The target is retinol dehydrogenase 12 from Schistosomatidae.

Target sequence: MDLWLLGISATVGTVFILTMRWLTRRKTVLCNCLSPVGQHAVITGASSGIGRATAFELAKRNWKLTLGCRNMNAAIKVKEEITSLTGNHNISLRLLDLENPQTIKEFVQFLPLPVHVLINNAGAFPKILRPAIYYQDINVTLATNYVGHFFLTSLLLPYLRKSYHETSIYPRVIVVSSSLSKKGTFSTENLFQPYNTTSDLNSNKAYSDSKLACNLFSRELHQRYGSGDNKILDVYCLFTGGMVNTNLFRNTLIKYSPLTQRFIRGLMQLLLKSPSEGCQTIVHCAVSDQVPIHHNNYAQTILTETSGSGMLYNNCTPIDWPANSLDLHLASQLWDYTTDFLKLSVNNNA

Starting minibinder sequence: SGYLAEYDRLQEEALRNPGNYKESVRELMRVFIEAARDYDDEYDDEFAEKANQLGEEFIADVDAEYNGGPEAEQVFRDFMEALRPFVEYFSQ

Folding the sequences together gives this model.
């Protein structure tokens, strides 16, 4: 067998595989609906990843954006890139460190109004946990993913109410969760335990618990402000796909044969969603007039419950809540406990 | 967990019976897919189909490159060693 002919065959096979993946990637953004002119979105964690991709998609639609970012140097680069690629100059940057409630207060103080969409996208999944010193030493993952967003949303509630009254359009709160939330389990008391090196808590559990808290938060927010006679907003919770920490695998890959390396690279692409894939459901929930989409063909076609508030989404489609997220009593307890917890944390820092 | 133990059993069988390496790849891919889907149900039927396609493409590439010669055995050993950490990750 001619070795150079075998090399050509392997190269052709590789190009075919990569081409098929590119062609078969789901590009199912259903966000071609007309949006009201002048919509303003606030996006947390917008300097990288899914948050950056979300900001880019909304900027293409001529939305006004306020990007809440921890790393301002990275945020400046993202703003410059988006402005260059879309021509959208209506992008504001604000420092937002969800581990630090003082930065959250300042973020809200200088936020351009009205706000039509709040996208609680920022998230952390550190391999090594540490205490979050501004939140009574709870683990950093809970502080970032849940408590900081709870506080931000709470501070914004009066402004979201005002936005509704001024525009007659329900503002939207979008909560980015994870399918790993189904592995979460806690009581309100054990969730807020201070973290230390003797804690029986690992990175995966801290993440799963924090995302379960986000699920319960979104449900309780809907119960309090997204339904009934007191409705002032819509709440959408969503999954962006499983996060797999594959950086360790990349570091060992070079020691294997080339065909094994190619296989593993393909496998990692299947395990990870790209930022453009991960942002699709966020953009759908932000812009679509049909969230959820009724598929009925019946006469009259009554869209009486058109908002889709209080529901969970994946791949731009409503899905069932995980069983651990159905406990509305726990959701109410968590809300009240977090409110009191934040009163202590904020007052001690004042 | 059960998935990692099943993987290790299949890997031992593959090493003792190297002539069965294509079947061993398919069985190891099945265990990997099952572990991933049990860990996170976001890994759906489309994921499983694409993962199986990757396994079959790997088998075909090894055949095209080595025509079942002795070098194929080392490449399959590399495959089994490289895939194992993913099964371990999903089995926690």
């Amino acid at each position: 067998m001619d070795l150079w002919l075998l090399g050509i065959s392997a190269t052709v096979g590789t190009v075919f595989i990569l081409t098929m993946r590119w062609l078969t990637r789901r590009k199912t953004v259903l966000c071609n609906c007309l949006s009201p002119v002048g919509q303003h979105a606030v996006i947390t964690g917008a300097s990288s990843g899914i948050g950056r991709a979300t900001a880019f998609e909304l900027a293409k639609r001529n939305w006004k954006l306020t990007l809440g970012c921890r790393n301002m140097n990275a945020a400046i680069k993202v703003k410059e890139e988006i402005t260059s690629l879309t021509g959208n100059h209506n992008i504001s940057l604000r420092l937002l460190d969800l581990e630090n409630p003082q930065t959250i207060k300042e973020f809200v103080q200088f936020l351009p109004l009205p706000v039509h969409v709040l996208i609680n996208n920022a998230g952390a999944f550190p391999k090594i946990l540490r205490p979050a010193i501004y939140y009574q030493d709870i683990n950093v993952t809970l502080a970032t993913n849940y408590v900081g967003h709870f506080f931000l949303t709470s501070l914004l509630l009066p402004y979201l109410r005002k936005s509704y009254h001024e525009t007659s359009i329900y503002p939207r709160v979008i909560v980015v969760s994870s399918s790993l939330s189904k592995k979460g389990t806690f009581s309100t008391e054990n969730l807020f335990q201070p973290y230390n090196t003797t804690s029986d808590l690992n990175s995966n559990k801290a993440y799963s618990d924090s995302k379960l808290a986000c699920n319960l938060f979104s449900r309780e927010l809907h119960q309090r402000y997204g339904s009934g006679d007191n409705k002032i907003l819509d709440v959408y919770c969503l999954f962006t796909g499983g996060m797999v920490n594959t950086n360790l695998f990349r570091n060992t890959l070079i020691k294997y044969s080339p065909l094994t390396q190619r296989f593993i690279r393909g496998l990692m692409q299947l395990l990870l969603k790209s930022p453009s894939e991960g942002c699709q459901t966020i953009v759908h929930c932000a812009v679509s007039d049909q969230v959820p989409i009724h598929h009925n063909n019946y006469a009259q076609t009554i869209l009486t419950e058109t908002s889709g508030s209080g529901m969970l989404y994946n791949n731009c489609t409503p899905i069932d809540w995980p069983a651990n997220s159905l406990d509305l009593h726990l959701a109410s307890q968590l809300w009240d406990y977090t409110t009191d917890f934040l009163k202590l944390s904020v007052n001690n820092n004042a | 967990s059960g998935y990692l133990a099943e993987y290790d059993r299949l890997q031992e069988e593959a090493l003792r019976n190297p002539g069965n390496y294509k079947e061993s790849v398919r069985e190891l891919m099945r265990v990997f897919i099952e572990a991933a889907r049990d860990y996170d149900d976001e890994y759906d039927d489309e994921f499983a189909e694409k993962a199986n396609q990757l396994g079959e493409e790997f088998i075909a590439d090894v055949d095209a490159e080595y025509n079942g010669g002795p070098e194929a055995e080392q490449v399959f050993r590399d495959f089994m060693e490289a895939l194992r950490p993913f099964v371990e990750y999903f089995s926690q």

Every structure and outcome here is a computed prediction, with nothing measured in the lab.

The first mutant carries Phe79→Met in the binder's helix 4, where the phenylalanine rests against the target's Phe263. It is predicted to bind about as well as the starting design, which remains the current lead. Methionine meets the same ring, suggesting that this contact does not require an aromatic partner.

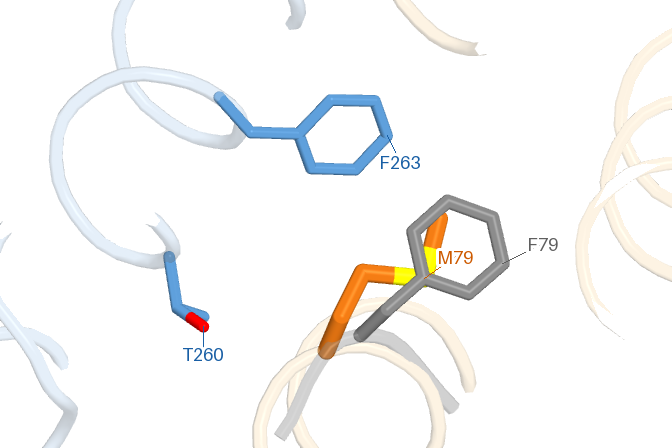
Phe79→Met beside target Thr260 and Phe263, with the old side chain in gray, the new one in orange and target residues in blue. Dashes in these pictures mark polar contacts in a single prediction; some don't hold up in repeat predictions, and the text doesn't count them.

Also in helix 4, Val75→Ala trims a residue whose backbone hydrogen-bonds to target Thr260. Predicted binding is essentially unchanged. Alanine keeps the bond, as one might expect of a contact made by the main chain.

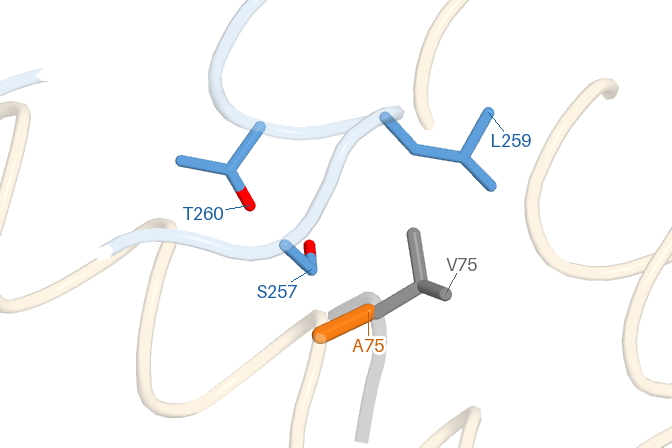
Val75→Ala near target Ser257, Leu259 and Thr260.

Leu54→Ser, in helix 3, replaces a leucine lying against target Phe263, Gly266 and Leu267. This mutant is predicted to bind much like the current lead. Serine only grazes Phe263, so the leucine's wider hydrophobic contact appears dispensable here.

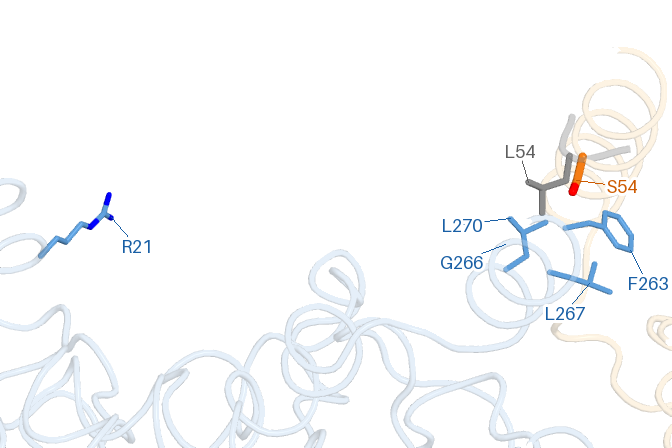
Leu54→Ser with target Phe263, Gly266, Leu267 and Leu270.

Val75→Pro returns to the valine whose main chain bonds to target Thr260. The prediction is for no real change in binding. Proline preserves the bond too, which suggests that backbone placement matters more than the side chain at this position.

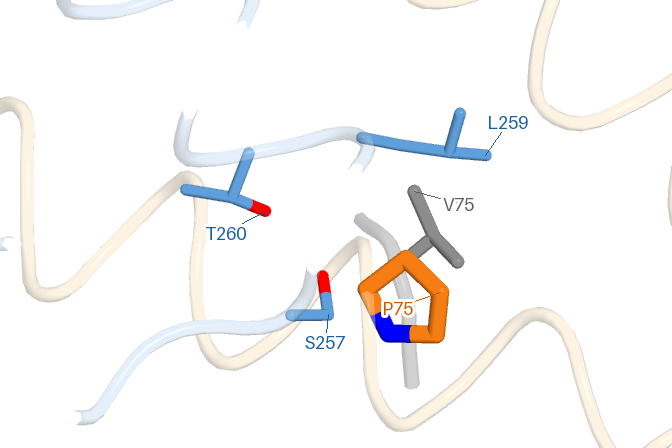
Val75→Pro beside target Ser257, Leu259 and Thr260.

In helix 3, Glu65→Tyr alters a residue that touches target Leu259. The mutant is predicted to bind neither better nor worse. Tyrosine retains that contact and reaches target Leu6, while binder Glu42 gains a hydrogen bond to target Asn315. Extra contacts evidently need not improve a design.

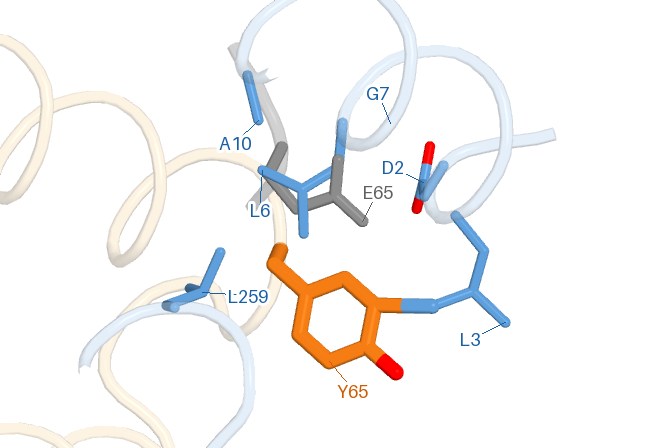
Glu65→Tyr with target Leu3, Leu6, Ala10 and Leu259.

Glu65→Asp shortens the same glutamate beside target Leu259 while keeping its charge. Predicted binding again stays level, and the starting design is still the current lead. Aspartate trades the leucine contact for a hydrogen bond to target Ser9. Since both a ring and a short acid are tolerated, this position seems to ask little of its side chain.

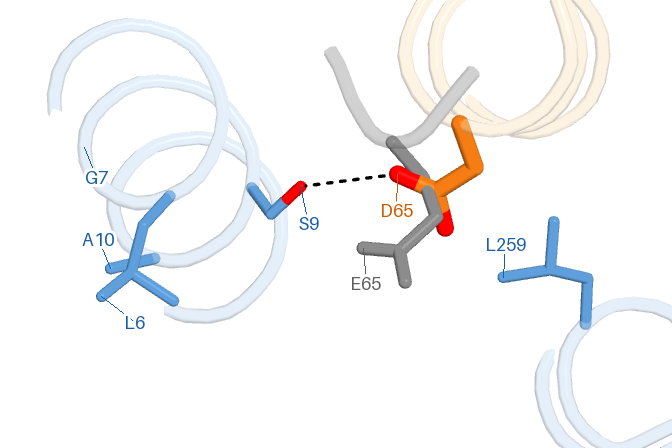
Glu65→Asp near target Leu6, Ser9 and Leu259.

The next mutant pairs Lys50→Ile with Asp61→Glu, both in helix 3. The lysine lies against target Leu270, and the aspartate touches target Leu259 and forms a salt bridge with Arg262. The pair is predicted to bind better and becomes the current lead.

Ile50 holds on to Leu270 and adds target Leu18 and Trp22, while Glu61 keeps the aspartate's partners. Contacts also shift in the loop before helix 3: binder Asp40 moves its hydrogen bond from target Ser179 to the Gly242 backbone, and binder Asp41 loses its salt bridge to target Lys182. Isoleucine plausibly suits the leucine and tryptophan patch better than a charged lysine does, but neither substitution is tested alone, so the credit cannot be divided.

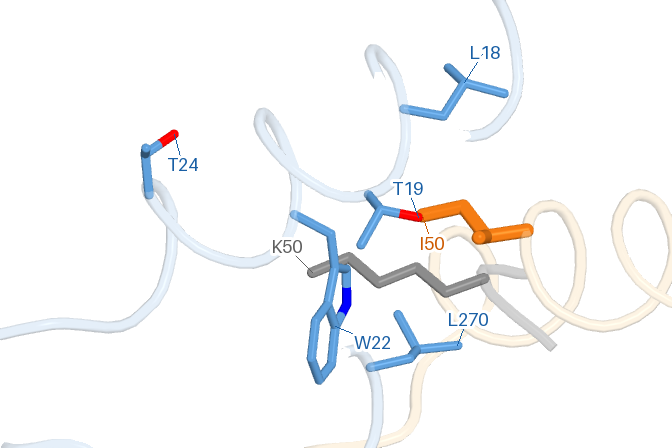
Lys50→Ile among target Leu18, Trp22 and Leu270.

On this new background, Glu42→Met replaces a loop residue that touches target Trp22 and forms salt bridges with Arg26 and Lys273. It is predicted to bind about the same and is not carried forward. Methionine lies against both basic residues without pairing with their charges. New hydrogen bonds from binder Asp40 and Asp41 to target Asn315 may offset the loss.

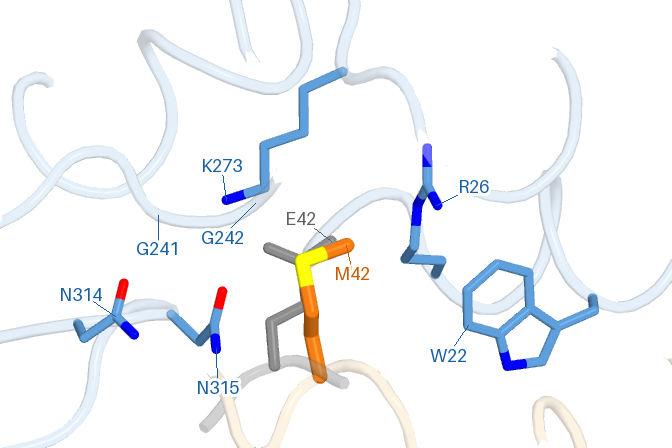
Glu42→Met with target Trp22, Arg26, Lys273 and Asn315.

Glu46→Phe and Glu61→Arg come together in helix 3. Glu46 touches target Trp22 and pairs with Arg25, while Glu61 touches target Leu259 and pairs with Arg262. Binding is predicted to stay about where it is, so the current lead stands. Phe46 spreads across target Leu18, Arg21, Trp22 and Arg25, and Arg61 still meets Leu259 but brings a positive charge close to Arg262. A gain at one site may cancel a loss at the other, or both changes may matter little.

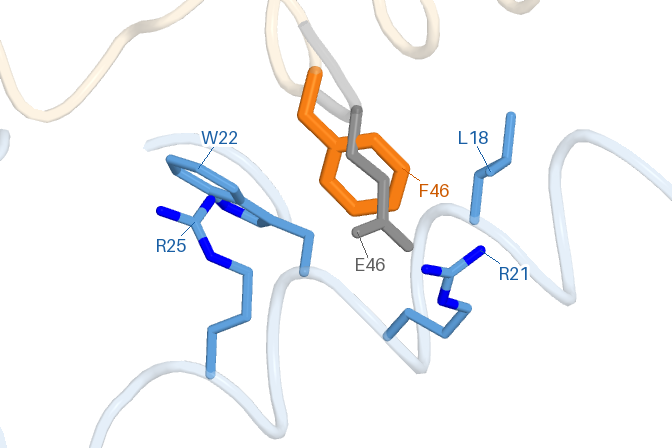
Glu46→Phe beside target Leu18, Arg21, Trp22 and Arg25.

Another mutant combines Ala64→Gly in helix 3 with Ala82→Glu in helix 4. Ala64 touches target Trp4, and Ala82 sits against target Tyr256 and Ile264. This combination is predicted to bind far worse.

Gly64 makes no lasting contact, whereas Glu82 hydrogen-bonds to target Thr252 and Tyr256 and lies against Thr260 and Ile264. Elsewhere, the backbone bond from binder Gln92 to target Lys183 disappears. Placing a charge in a partly hydrophobic site may cost more than the new bonds repay, and glycine may loosen its helix. Either or both could be responsible.

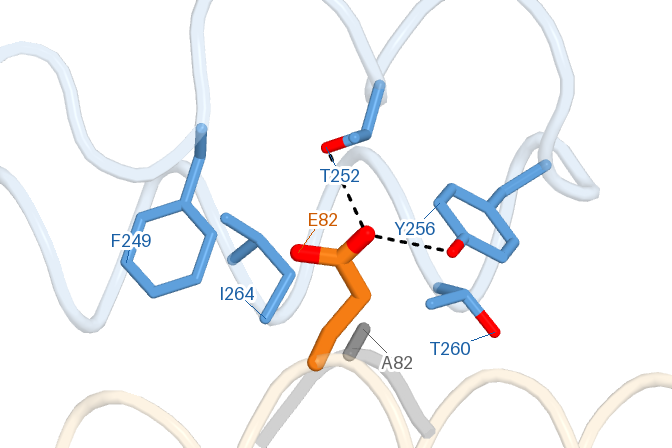
Ala82→Glu with target Thr252, Tyr256, Thr260 and Ile264.

Ala82→Tyr changes only the alanine next to target Tyr256 and Ile264. The mutant is predicted to bind worse. Tyrosine keeps both neighbors and adds target Leu253, yet binder Val75 and Asp78 lose their hydrogen bonds to target Thr260 and Ser257, and binder Glu81 leaves Tyr256. A bulky residue probably keeps helix 4 from seating closely, an explanation that would also fit the glutamate mutant.

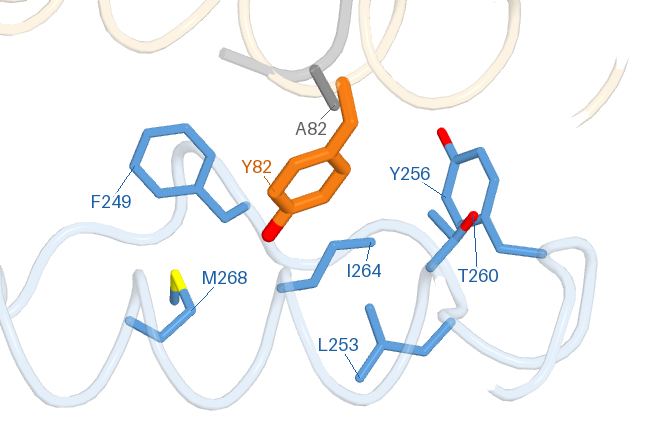
Ala82→Tyr among target Phe249, Leu253, Tyr256 and Ile264.

At the binder's C-terminus, Gln92→Arg replaces a residue whose backbone hydrogen-bonds to target Lys183. Predicted to bind better, this mutant takes over as the current lead. Arginine keeps the bond and reaches target Phe125, while binder Tyr89 gains contact with target Thr246 and binder Glu46 parts from target Trp22. Arginine's flat, positively charged tip often sits well against an aromatic ring, which may explain the gain.

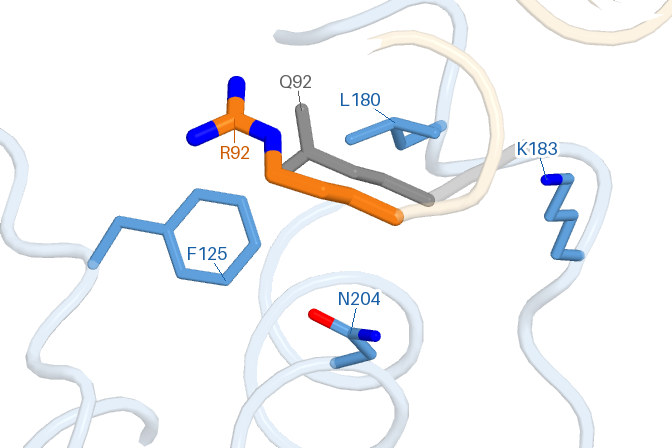
Gln92→Arg near target Phe125, Leu180, Lys183 and Asn204.

Back in helix 3, Ile50→His is combined with Leu54→Ile. In the current lead, Ile50 contacts target Leu18, Trp22 and Leu270, and Leu54 contacts target Phe263. The prediction is for far worse binding.

His50 hydrogen-bonds to the Leu18 backbone and still touches both leucines but loses Trp22, while Ile54 adds target Leu267 and Leu270. Binder Glu42 also loses its bond to target Asn314. A polar ring may fit the hydrophobic patch poorly, and the earlier tolerance of serine at 54 points toward position 50. However, isoleucine's branched shape at 54 could disturb the fit in a way serine does not.

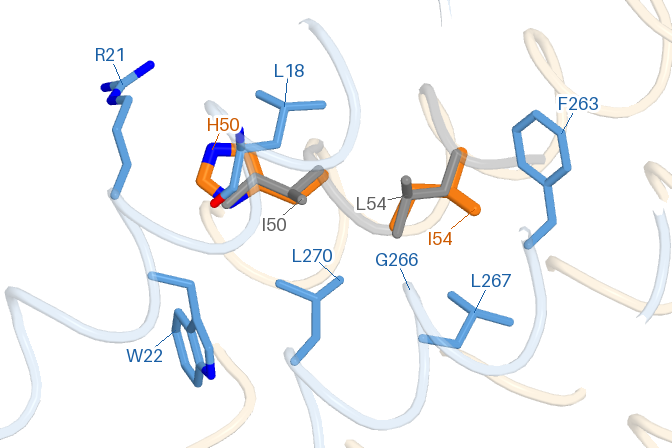
Ile50→His and Leu54→Ile with target Leu18, Trp22, Phe263, Leu267 and Leu270.

Glu61→Tyr replaces the helix 3 glutamate that leans on target Leu259 and forms a salt bridge with Arg262. This mutant is predicted to bind far worse. The tyrosine cannot be placed reliably, so contacts offer no explanation. Loss of the salt bridge alone seems an unlikely cause, because arginine is tolerated here, at least alongside Phe46.

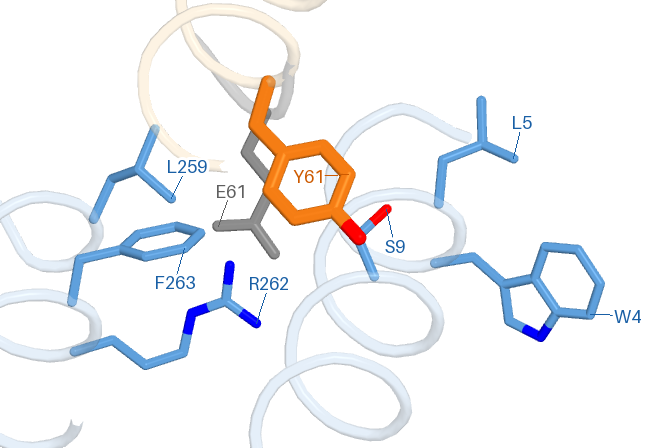
Glu61→Tyr with target Trp4, Leu259, Arg262 and Phe263.

Arg92→Met exchanges the terminal arginine, which touches target Phe125 and bonds through its backbone to Lys183. The methionine version is predicted to bind worse. It keeps the backbone bond but leaves Phe125 for target Leu180 and Asn204, and binder Pro85 and Phe86 lose touch with target Leu248. Neither glutamine nor methionine engages Phe125, supporting the idea that this contact underlies arginine's advantage.

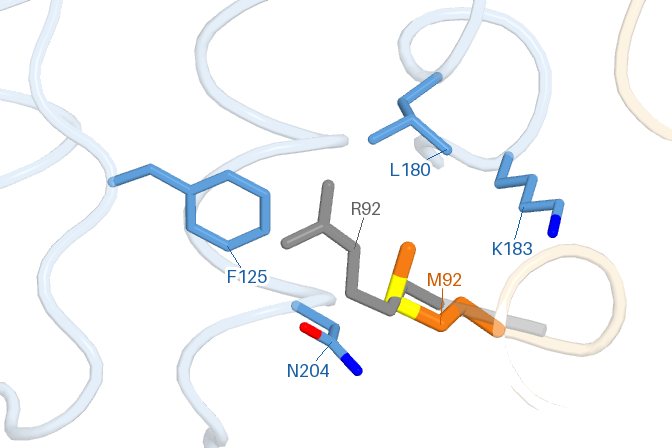
Arg92→Met beside target Phe125, Leu180, Lys183 and Asn204.

The best design overall carries Lys50→Ile, Asp61→Glu and Gln92→Arg. It is predicted to bind far better than the starting design, and its interface is modelled with confidence.

Final sequence: SGYLAEYDRLQEEALRNPGNYKESVRELMRVFIEAARDYDDEYDDEFAEIANQLGEEFIAEVDAEYNGGPEAEQVFRDFMEALRPFVEYFSR

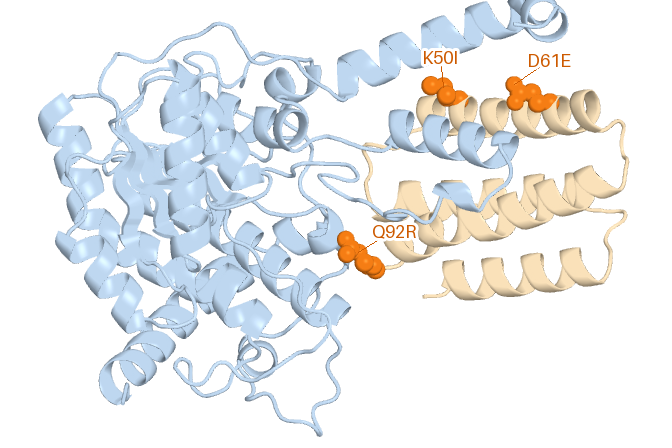
The whole final complex, with the target in pale blue, the binder in pale orange and the side chains of Ile50, Glu61 and Arg92 as orange spheres.

Against this target, the predictions favor a binder that covers the hydrophobic surface around target Leu259, Phe263, Leu267 and Leu271. Binder Phe32, Tyr43, Phe47, Phe58, Phe86 and Phe90 supply much of that cover, though none is tested by substitution. Around them, the predictions favor isoleucine at 50 against target Leu18, Trp22 and Leu270, together with glutamate at 61 beside target Arg262. They also favor a small residue at 82 and arginine at 92, within reach of target Phe125.

Binder positions 42, 54, 65, 75 and 79 accept the single substitutions tried without predicted gain. The changes to avoid are tyrosine at 61 or 82, methionine in place of Arg92, and the pairings of His50 with Ile54 and Gly64 with Glu82, even where they create new contacts.